Side-chain replacements in a minibinder against L-ectoine synthase

The target is L-ectoine synthase from Gammaproteobacteria.

Target sequence: MTLLLLSAAISAAPINLEQMVAPSDLDNIKVVPLTSNQDASQFLIYVKKSVPLHIHKEHSEMVYIVDGEGQMQLGDKTFTIKKGDFVKIDENTPHGVKVTSSQPLKVLSTQTPEYFGKDKHRVDNHE

Starting binder sequence: NEEETREKLIAKAKMLAFLAMADLMSASGNPEKLEEVKAEYKKRFQELIDNSDPEFRDLLREAFKKFSDYLDSYEADDAFQ

Predicted structure:
Amino acid sequence: MTLLLLSAAISAAPINLEQMVAPSDLDNIKVVPLTSNQDASQFLIYVKKSVPLHIHKEHSEMVYIVDGEGQMQLGDKTFTIKKGDFVKIDENTPHGVKVTSSQPLKVLSTQTPEYFGKDKHRVDNHE
Amino acid sequence: NEEETREKLIAKAKMLAFLAMADLMSASGNPEKLEEVKAEYKKRFQELIDNSDPEFRDLLREAFKKFSDYLDSYEADDAFQ
Repeated sequence: MTLLLLSAAISAAPINLEQMVAPSDLDNIKVVPLTSNQDASQFLIYVKKSVPLHIHKEHSEMVYIVDGEGQMQLGDKTFTIKKGDFVKIDENTPHGVKVTSSQPLKVLSTQTPEYFGKDKHRVDNHE
Repeated sequence: NEEETREKLIAKAKMLAFLAMADLMSASGNPEKLEEVKAEYKKRFQELIDNSDPEFRDLLREAFKKFSDYLDSYEADDAFQ
């Protein structure tokens, strides 16, 4: 049974993520779709303020920090993330971020497998 | 060439779904924006149906039902990554 596939193979000219610009009216989070297929979904995400602590039950996530700076919680660890950093987030691992830079955090996010927008589960801060 | 047309329509529907997902995710914590996104993408999908050749419309209506159900099931808590 073939579901509507969200896959898109991108073979066009390169996209310069550093030169992409956040919306001027950004409130907190803007998700820009890049690619998606059965193996992975990729987004460019701007965060102005924060991302609440949450887990993914059926996806692992890899993030690359294109610009900005913040304090990230990953499991029971807290550390600074900044431009050039790469972070792997395994399934069922609590993670969240508070942005500390004046410009928004700009993140290349990769979810594996294909992401349909519904595997984000909030957790309480006491975890 | 007609098989290319079917494949192009499927690709357009997939692109709409992917764009909708991103805009749903961006509507974090804003129920009014969330409902605007749902209505906008239902409209765009209906336009895809209306602009398709009649022979593909039943197929697209089936896909639209699933897409509409997905949109309607999306809640504000689902808007974060």

All structures and binding outcomes described here are computed predictions, not measurements.

Would swapping the baseline (the best design so far, initially the starting binder) for the T5E+S73G candidate improve predicted binding?

Result: No, it's a lateral change, and the baseline stays. Binder position 5 has no steady target contact with either residue. Gly73 loses serine's side-chain hydrogen bond to target Lys118 but keeps the backbone one, suggesting that this hydroxyl is dispensable.

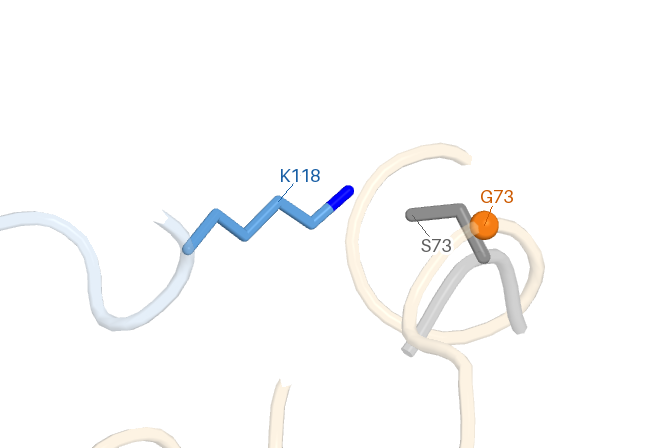
S73G beside target Lys118, with the old side chain in gray, the new residue in orange and the target in blue. The close-ups each come from a single predicted structure, whose polar contacts are dashed; the text goes by what most predictions agree on, which may be fewer bonds.

Is Q81D predicted to improve or worsen binding?

Result: Neither; it looks neutral and is not kept. Binder Gln81 only grazes target Lys120, and aspartate makes no lasting contact. The binder shifts, and its Ser73 backbone loses the hydrogen bond to target Lys118 at no evident cost.

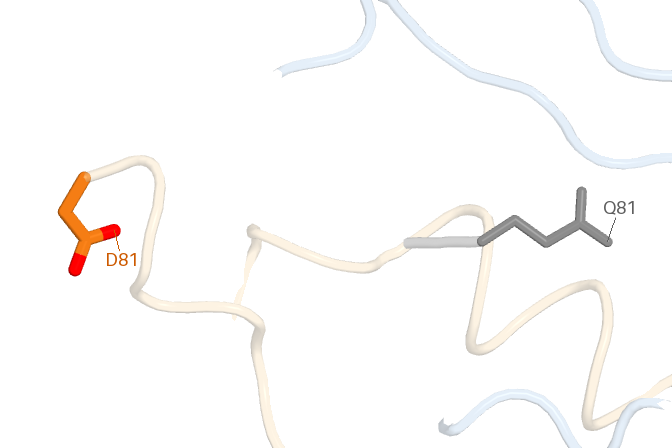
Q81D, with the old binder laid onto the new pose and no target residue near enough to draw.

Which better describes the K14S+S26H candidate: a stronger predicted binder than the baseline, or a weaker one?

Result: A far weaker one, which cannot be placed reliably on the target. In the baseline, binder Lys14 has no steady contact, while Ser26 rests against target Lys30 and hydrogen-bonds to the Val31 backbone. A bulky ring may not fit there, though the two replacements are not separated.

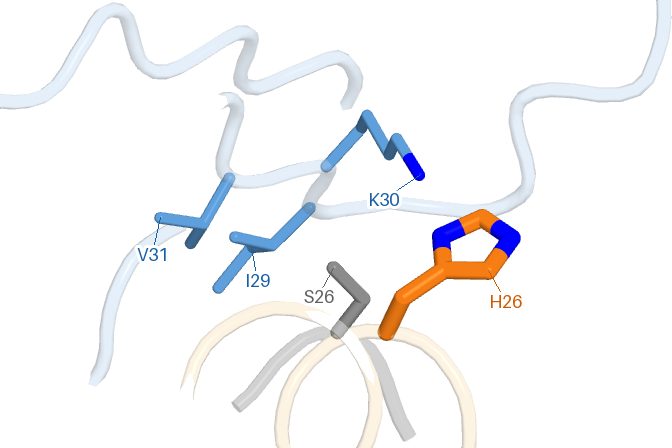
S26H with target Ile29, Lys30 and Val31.

Might M25H make this a weaker binder?

Result: Yes, a much weaker one is predicted. Binder Met25, in helix 1, nestles against target Val31, Phe43, Tyr115 and Gly117, whereas histidine yields no dependable bound arrangement. Its rigid, polar ring probably suits this largely hydrophobic patch poorly.

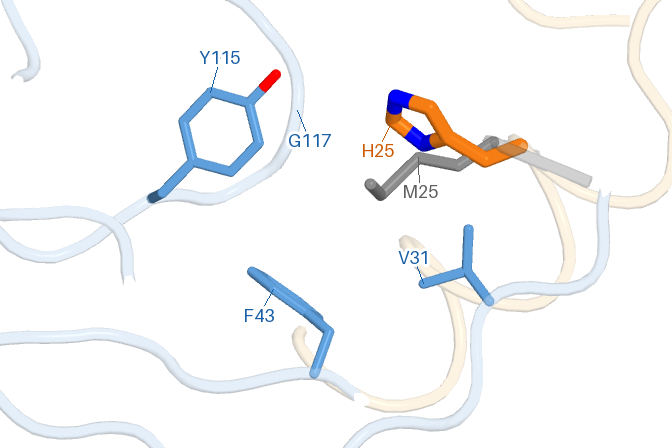
M25H with target Val31, Phe43, Tyr115 and Gly117.

How does the S26T candidate compare with the baseline?

Result: It is predicted to outperform the baseline and takes its place. Like serine, binder Thr26 touches target Lys30 and hydrogen-bonds to the Val31 backbone. The pose shifts, and binder Ser73 loses its backbone bond to target Lys118. The added methyl may steady the hydroxyl, but the contacts themselves do not explain the gain.

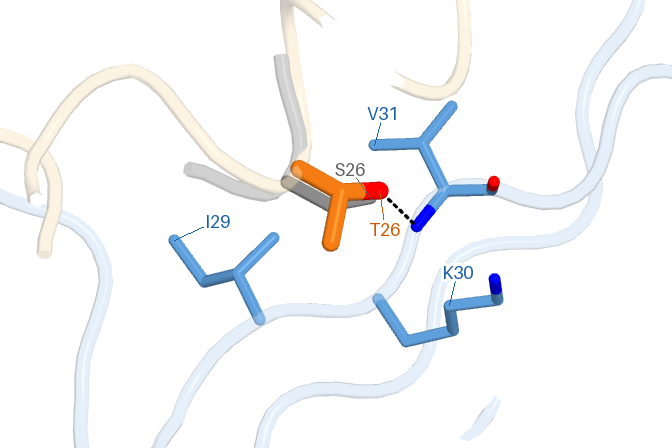
S26T with target Ile29, Lys30 and Val31.

What is the expected binding outcome of M21V+K66Q?

Result: Probably improved binding, and both replacements join the baseline. Binder Val21 keeps methionine's contacts with target Phe43 and Phe116 but gives up Tyr115 and Gly117. In helix 3, Gln66 lies against target Met1 and hydrogen-bonds to its backbone, where lysine had no steady partner. Binder Tyr70 and Asp77 also gain packing against target Phe116 and Arg122, respectively. Neither replacement can be credited alone.

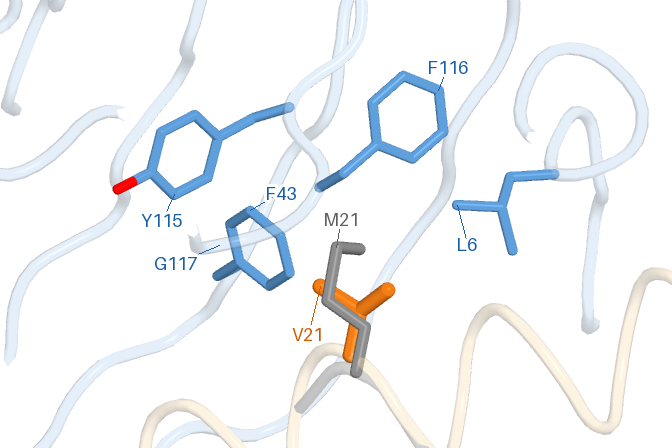
M21V with target Leu6, Phe43, Tyr115, Phe116 and Gly117.

Would swapping the baseline for F18L+M25W improve predicted binding?

Result: No, it's a setback. Binder Phe18, in helix 1, covers target Pro33 through Ser36 and Phe43; leucine lets go of Leu34. Binder Trp25 reaches target Ile45 and Lys120 but loses Gly117. Either change in packing could be responsible.

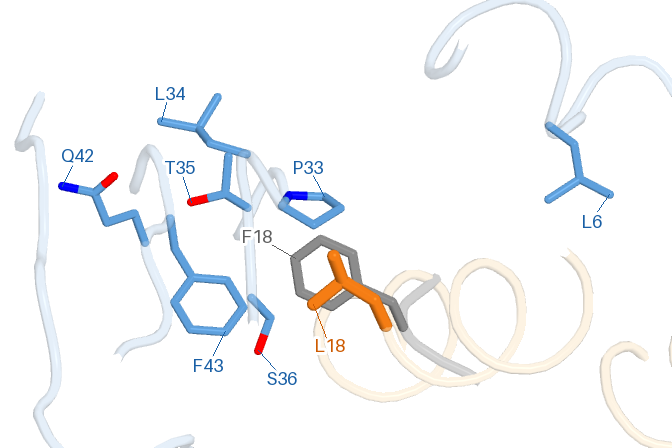
F18L with target Pro33, Leu34, Thr35, Ser36 and Phe43.

Is Y70I expected to improve or worsen binding?

Result: It worsens predicted binding greatly. Binder Tyr70, in helix 3, lies against target Phe116 and Lys118 and hydrogen-bonds to the Phe116 backbone. Isoleucine holds none of these contacts, probably because it is shorter and has no hydroxyl, and the binder shifts.

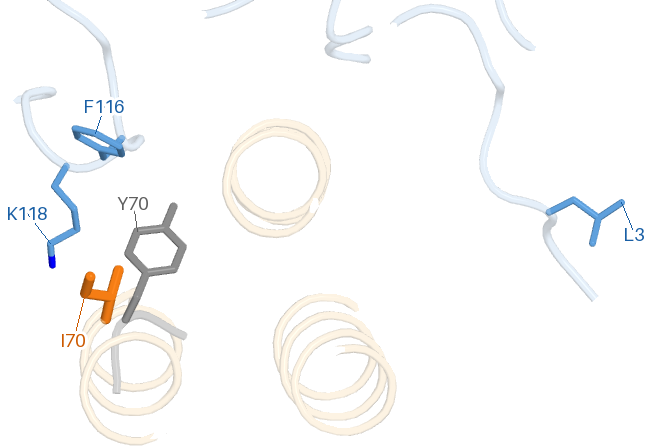
Y70I with target Leu3, Phe116 and Lys118.

Is the Y74W candidate modelled as a stronger binder than the baseline, or a weaker one?

Result: A weaker one. Tryptophan at this binder loop position still touches target Gly117 and Lys118 but lacks tyrosine's hydrogen bond to the Gly117 backbone. Binder Met25 and Tyr70 also lose some packing. An aromatic ring alone seems insufficient here.

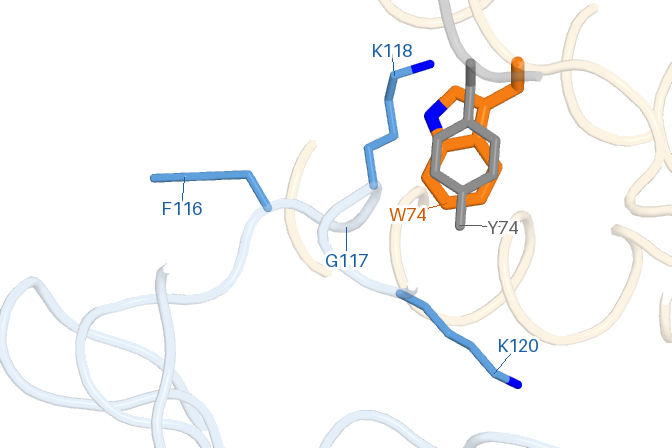
Y74W with target Phe116, Gly117, Lys118 and Lys120.

Might F18M+F80V weaken binding?

Result: Not weaker, just equivalent in the prediction, so the baseline stays. Binder Met18 keeps target Pro33, Thr35 and Ser36, trading Leu34 and Phe43 for Ile10. In the binder's tail, Phe80 contacts target Val51, Pro52, His54, Lys120 and Arg122, while valine merely brushes Pro52. A new salt bridge from binder Asp77 to target Lys120 may compensate.

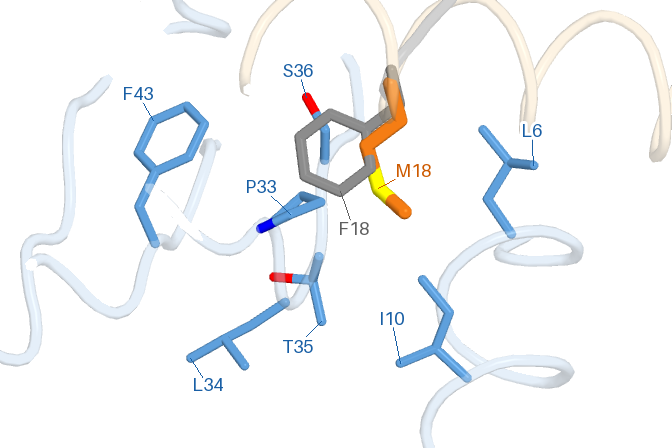
F18M with target Ile10, Pro33, Leu34, Thr35, Ser36 and Phe43.

How does M25F affect the binder relative to the baseline?

Result: It is predicted to underperform by a wide margin. Binder Phe25 keeps target Val31 but leaves Phe43, Tyr115 and Gly117 for Ile29 and Lys120. The pose changes, and binder Ser73 and Tyr74 lose their hydrogen bonds to the target. The stiff ring apparently cannot follow the surface as flexible methionine does.

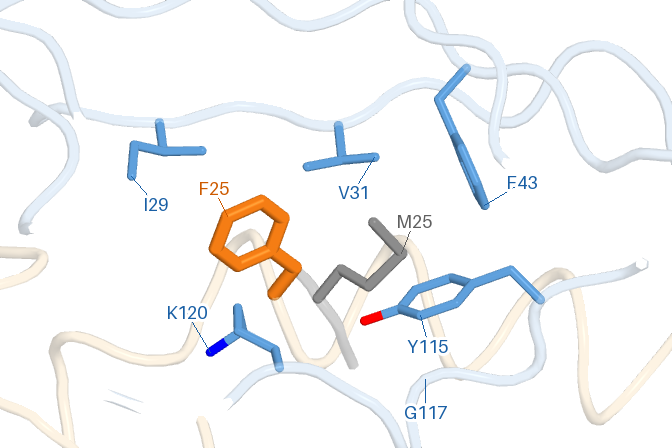
M25F with target Ile29, Val31, Phe43, Tyr115, Gly117 and Lys120.

What binding outcome is expected from Y74L+A79E?

Result: Probably much diminished binding. Binder Leu74 retains target Lys118 but loses both the packing and the hydrogen bond at Gly117. Binder Ala79 rests on target Arg122, whereas glutamate only skims Lys120, and the pose shifts. The lost tyrosine is a plausible cause, given Y74W, but Glu79 may contribute.

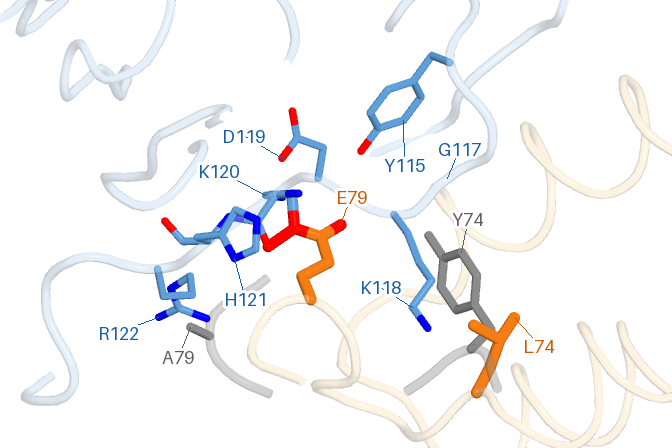
Y74L+A79E with target Gly117, Lys118, Lys120 and Arg122.

Would exchanging the baseline for A13L+T26I improve predicted binding?

Result: No, it's a large setback, with no trustworthy placement on the target. Binder Ala13 has no steady target contact to lose. Isoleucine branches like the binder's Thr26 but lacks the hydroxyl that bonds to the target's Val31 backbone. That may explain the drop, although Leu13 cannot be ruled out.

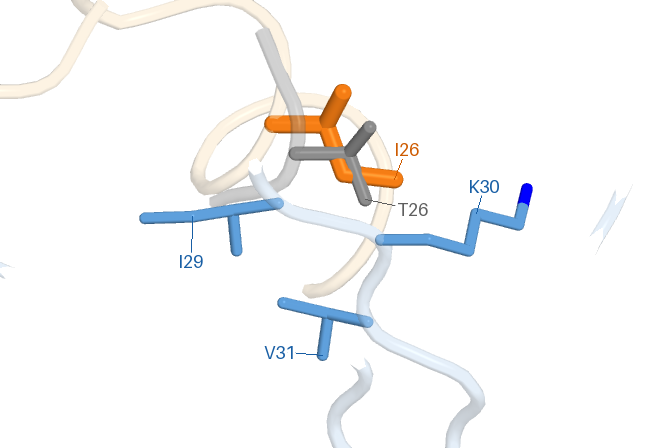
T26I with target Ile29, Lys30 and Val31.

Does F18A+Y74W improve or worsen computed binding?

Result: It worsens it. Binder Ala18 reduces phenylalanine's broad packing to a faint touch on target Pro33, Trp74 again lacks the bond to target Gly117, and the binder shifts. Since Y74W is a setback by itself, alanine's share is unclear.

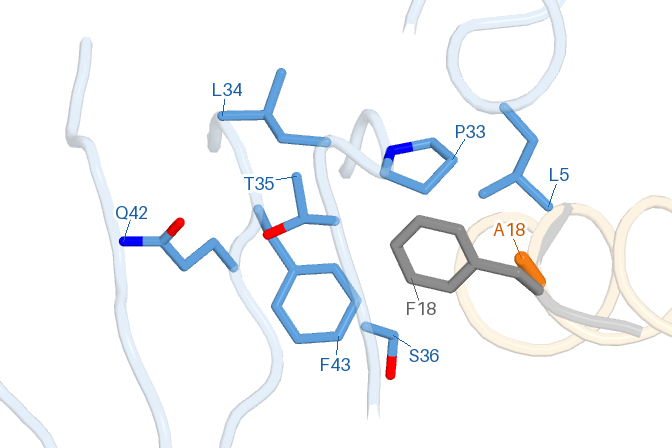
F18A with target Pro33, Leu34, Thr35, Ser36 and Phe43.

Which better describes the K14H candidate: a stronger predicted binder, or a weaker one?

Result: A weaker one. In the current baseline, binder Lys14 leans on target Leu5. Histidine instead touches target Ser36 and hydrogen-bonds to Glu114. The contacts do not show why this trade is unfavorable, but a new hydrogen bond evidently guarantees no gain.

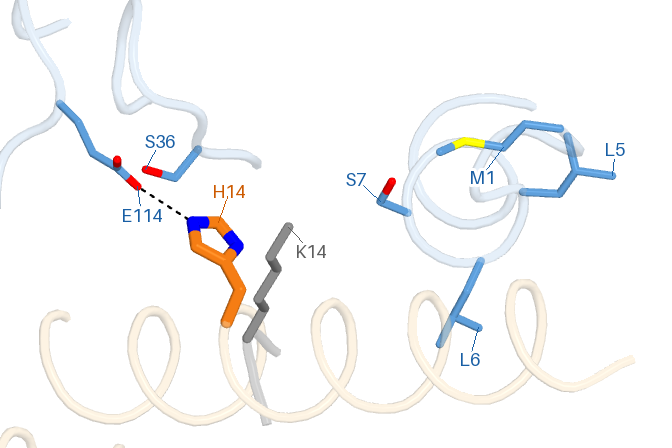
K14H with target Leu5, Ser36 and Glu114.

Might M25D+Q66L make this a weaker binder?

Result: Yes, far weaker in the prediction. Binder Asp25 exchanges methionine's packing for a hydrogen bond to target Tyr115 and a salt bridge with Lys120. Binder Leu66 loses target Met1, and binder Tyr74 loses target Gly117. Placing a charge in the hydrophobic patch is probably costly, though its effect is not isolated.

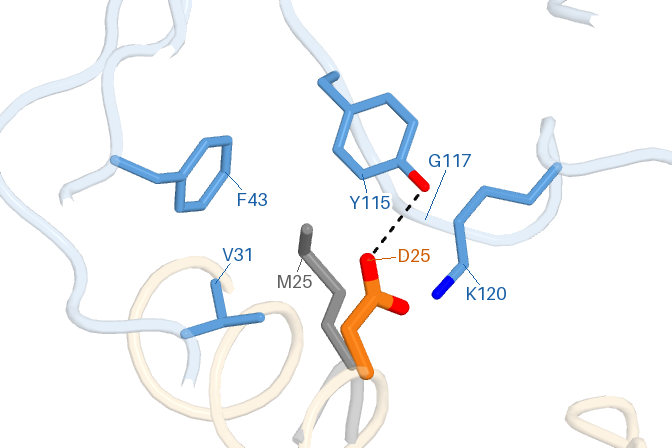
M25D with target Val31, Phe43, Tyr115, Gly117 and Lys120.

How does the D23Y candidate fare against the baseline?

Result: It is predicted to underperform. Aspartate and tyrosine at this position in the binder's helix 1 both make only glancing contact with target Lys30, so the contacts leave the decline unexplained.

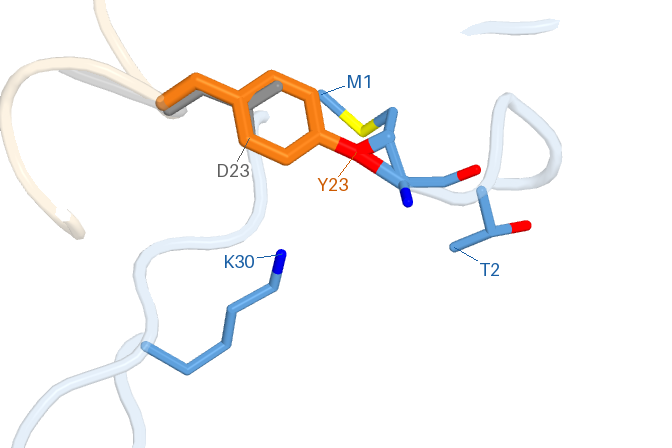
D23Y with target Met1, Thr2 and Lys30.

What is the expected binding outcome of F18M+F80I?

Result: Probably unchanged binding, and the baseline stays. Binder Met18 holds target Pro33, Thr35 and Ser36 but not Leu34 or Phe43, while Ile80 scarcely reaches target Arg122. The pose shifts, and binder Asp77 again forms a salt bridge with target Lys120, perhaps offsetting the lost packing.

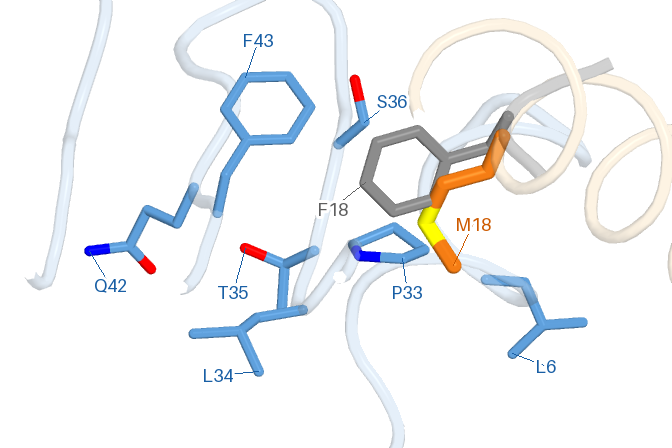
F18M with target Pro33, Leu34, Thr35, Ser36 and Phe43.

Would swapping the baseline for K14V+Y74N improve predicted binding?

Result: No, it's a large setback. Binder Val14 loses target Leu5, and Asn74 loses target Gly117 and hardly meets Lys118. The binder shifts, and its Phe80 comes away from target Pro52, His54 and Lys120. Asparagine can form hydrogen bonds but is probably too short to replace tyrosine; Val14 may add to the loss.

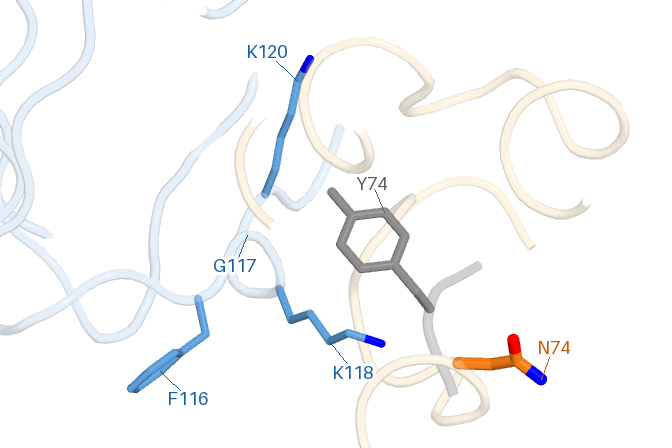
Y74N with target Phe116, Gly117, Lys118 and Lys120.

The best design overall carries M21V+S26T+K66Q and is predicted to bind far better than the starting binder, with a confidently modelled interface.

Final binder sequence: NEEETREKLIAKAKMLAFLAVADLMTASGNPEKLEEVKAEYKKRFQELIDNSDPEFRDLLREAFKQFSDYLDSYEADDAFQ

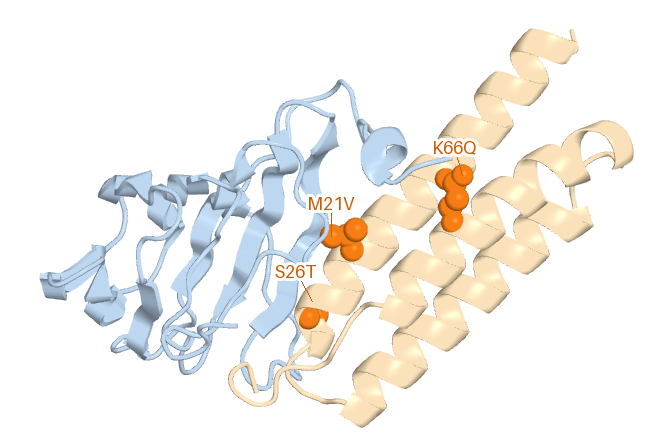
The whole final complex, with the target in pale blue, the binder in pale orange and the M21V, S26T and K66Q side chains as orange spheres.

The predictions favor a binder that combines fitted hydrophobic packing with hydrogen bonds to the target's backbone. In binder helix 1, they favor flexible methionine at 25, against target Val31, Phe43, Tyr115 and Gly117, and a small hydroxyl-bearing residue at 26, preferably threonine, bonded to target Val31. Tyrosines at binder 70 and 74 supply the reach and the hydroxyls to bond to target Phe116 and Gly117. Binder Val21 and Gln66 are favored as a pair, and Lys14 and Asp23 are best retained.

Binder Phe18 and Phe80 make broad contacts, yet methionine at 18 together with valine or isoleucine at 80 is tolerated. The predictions disfavor rings at binder 25 and the loss of either tyrosine. On the less certain evidence of paired replacements, they also disfavor a negative charge at 25 and bulkier residues without a hydroxyl at 26.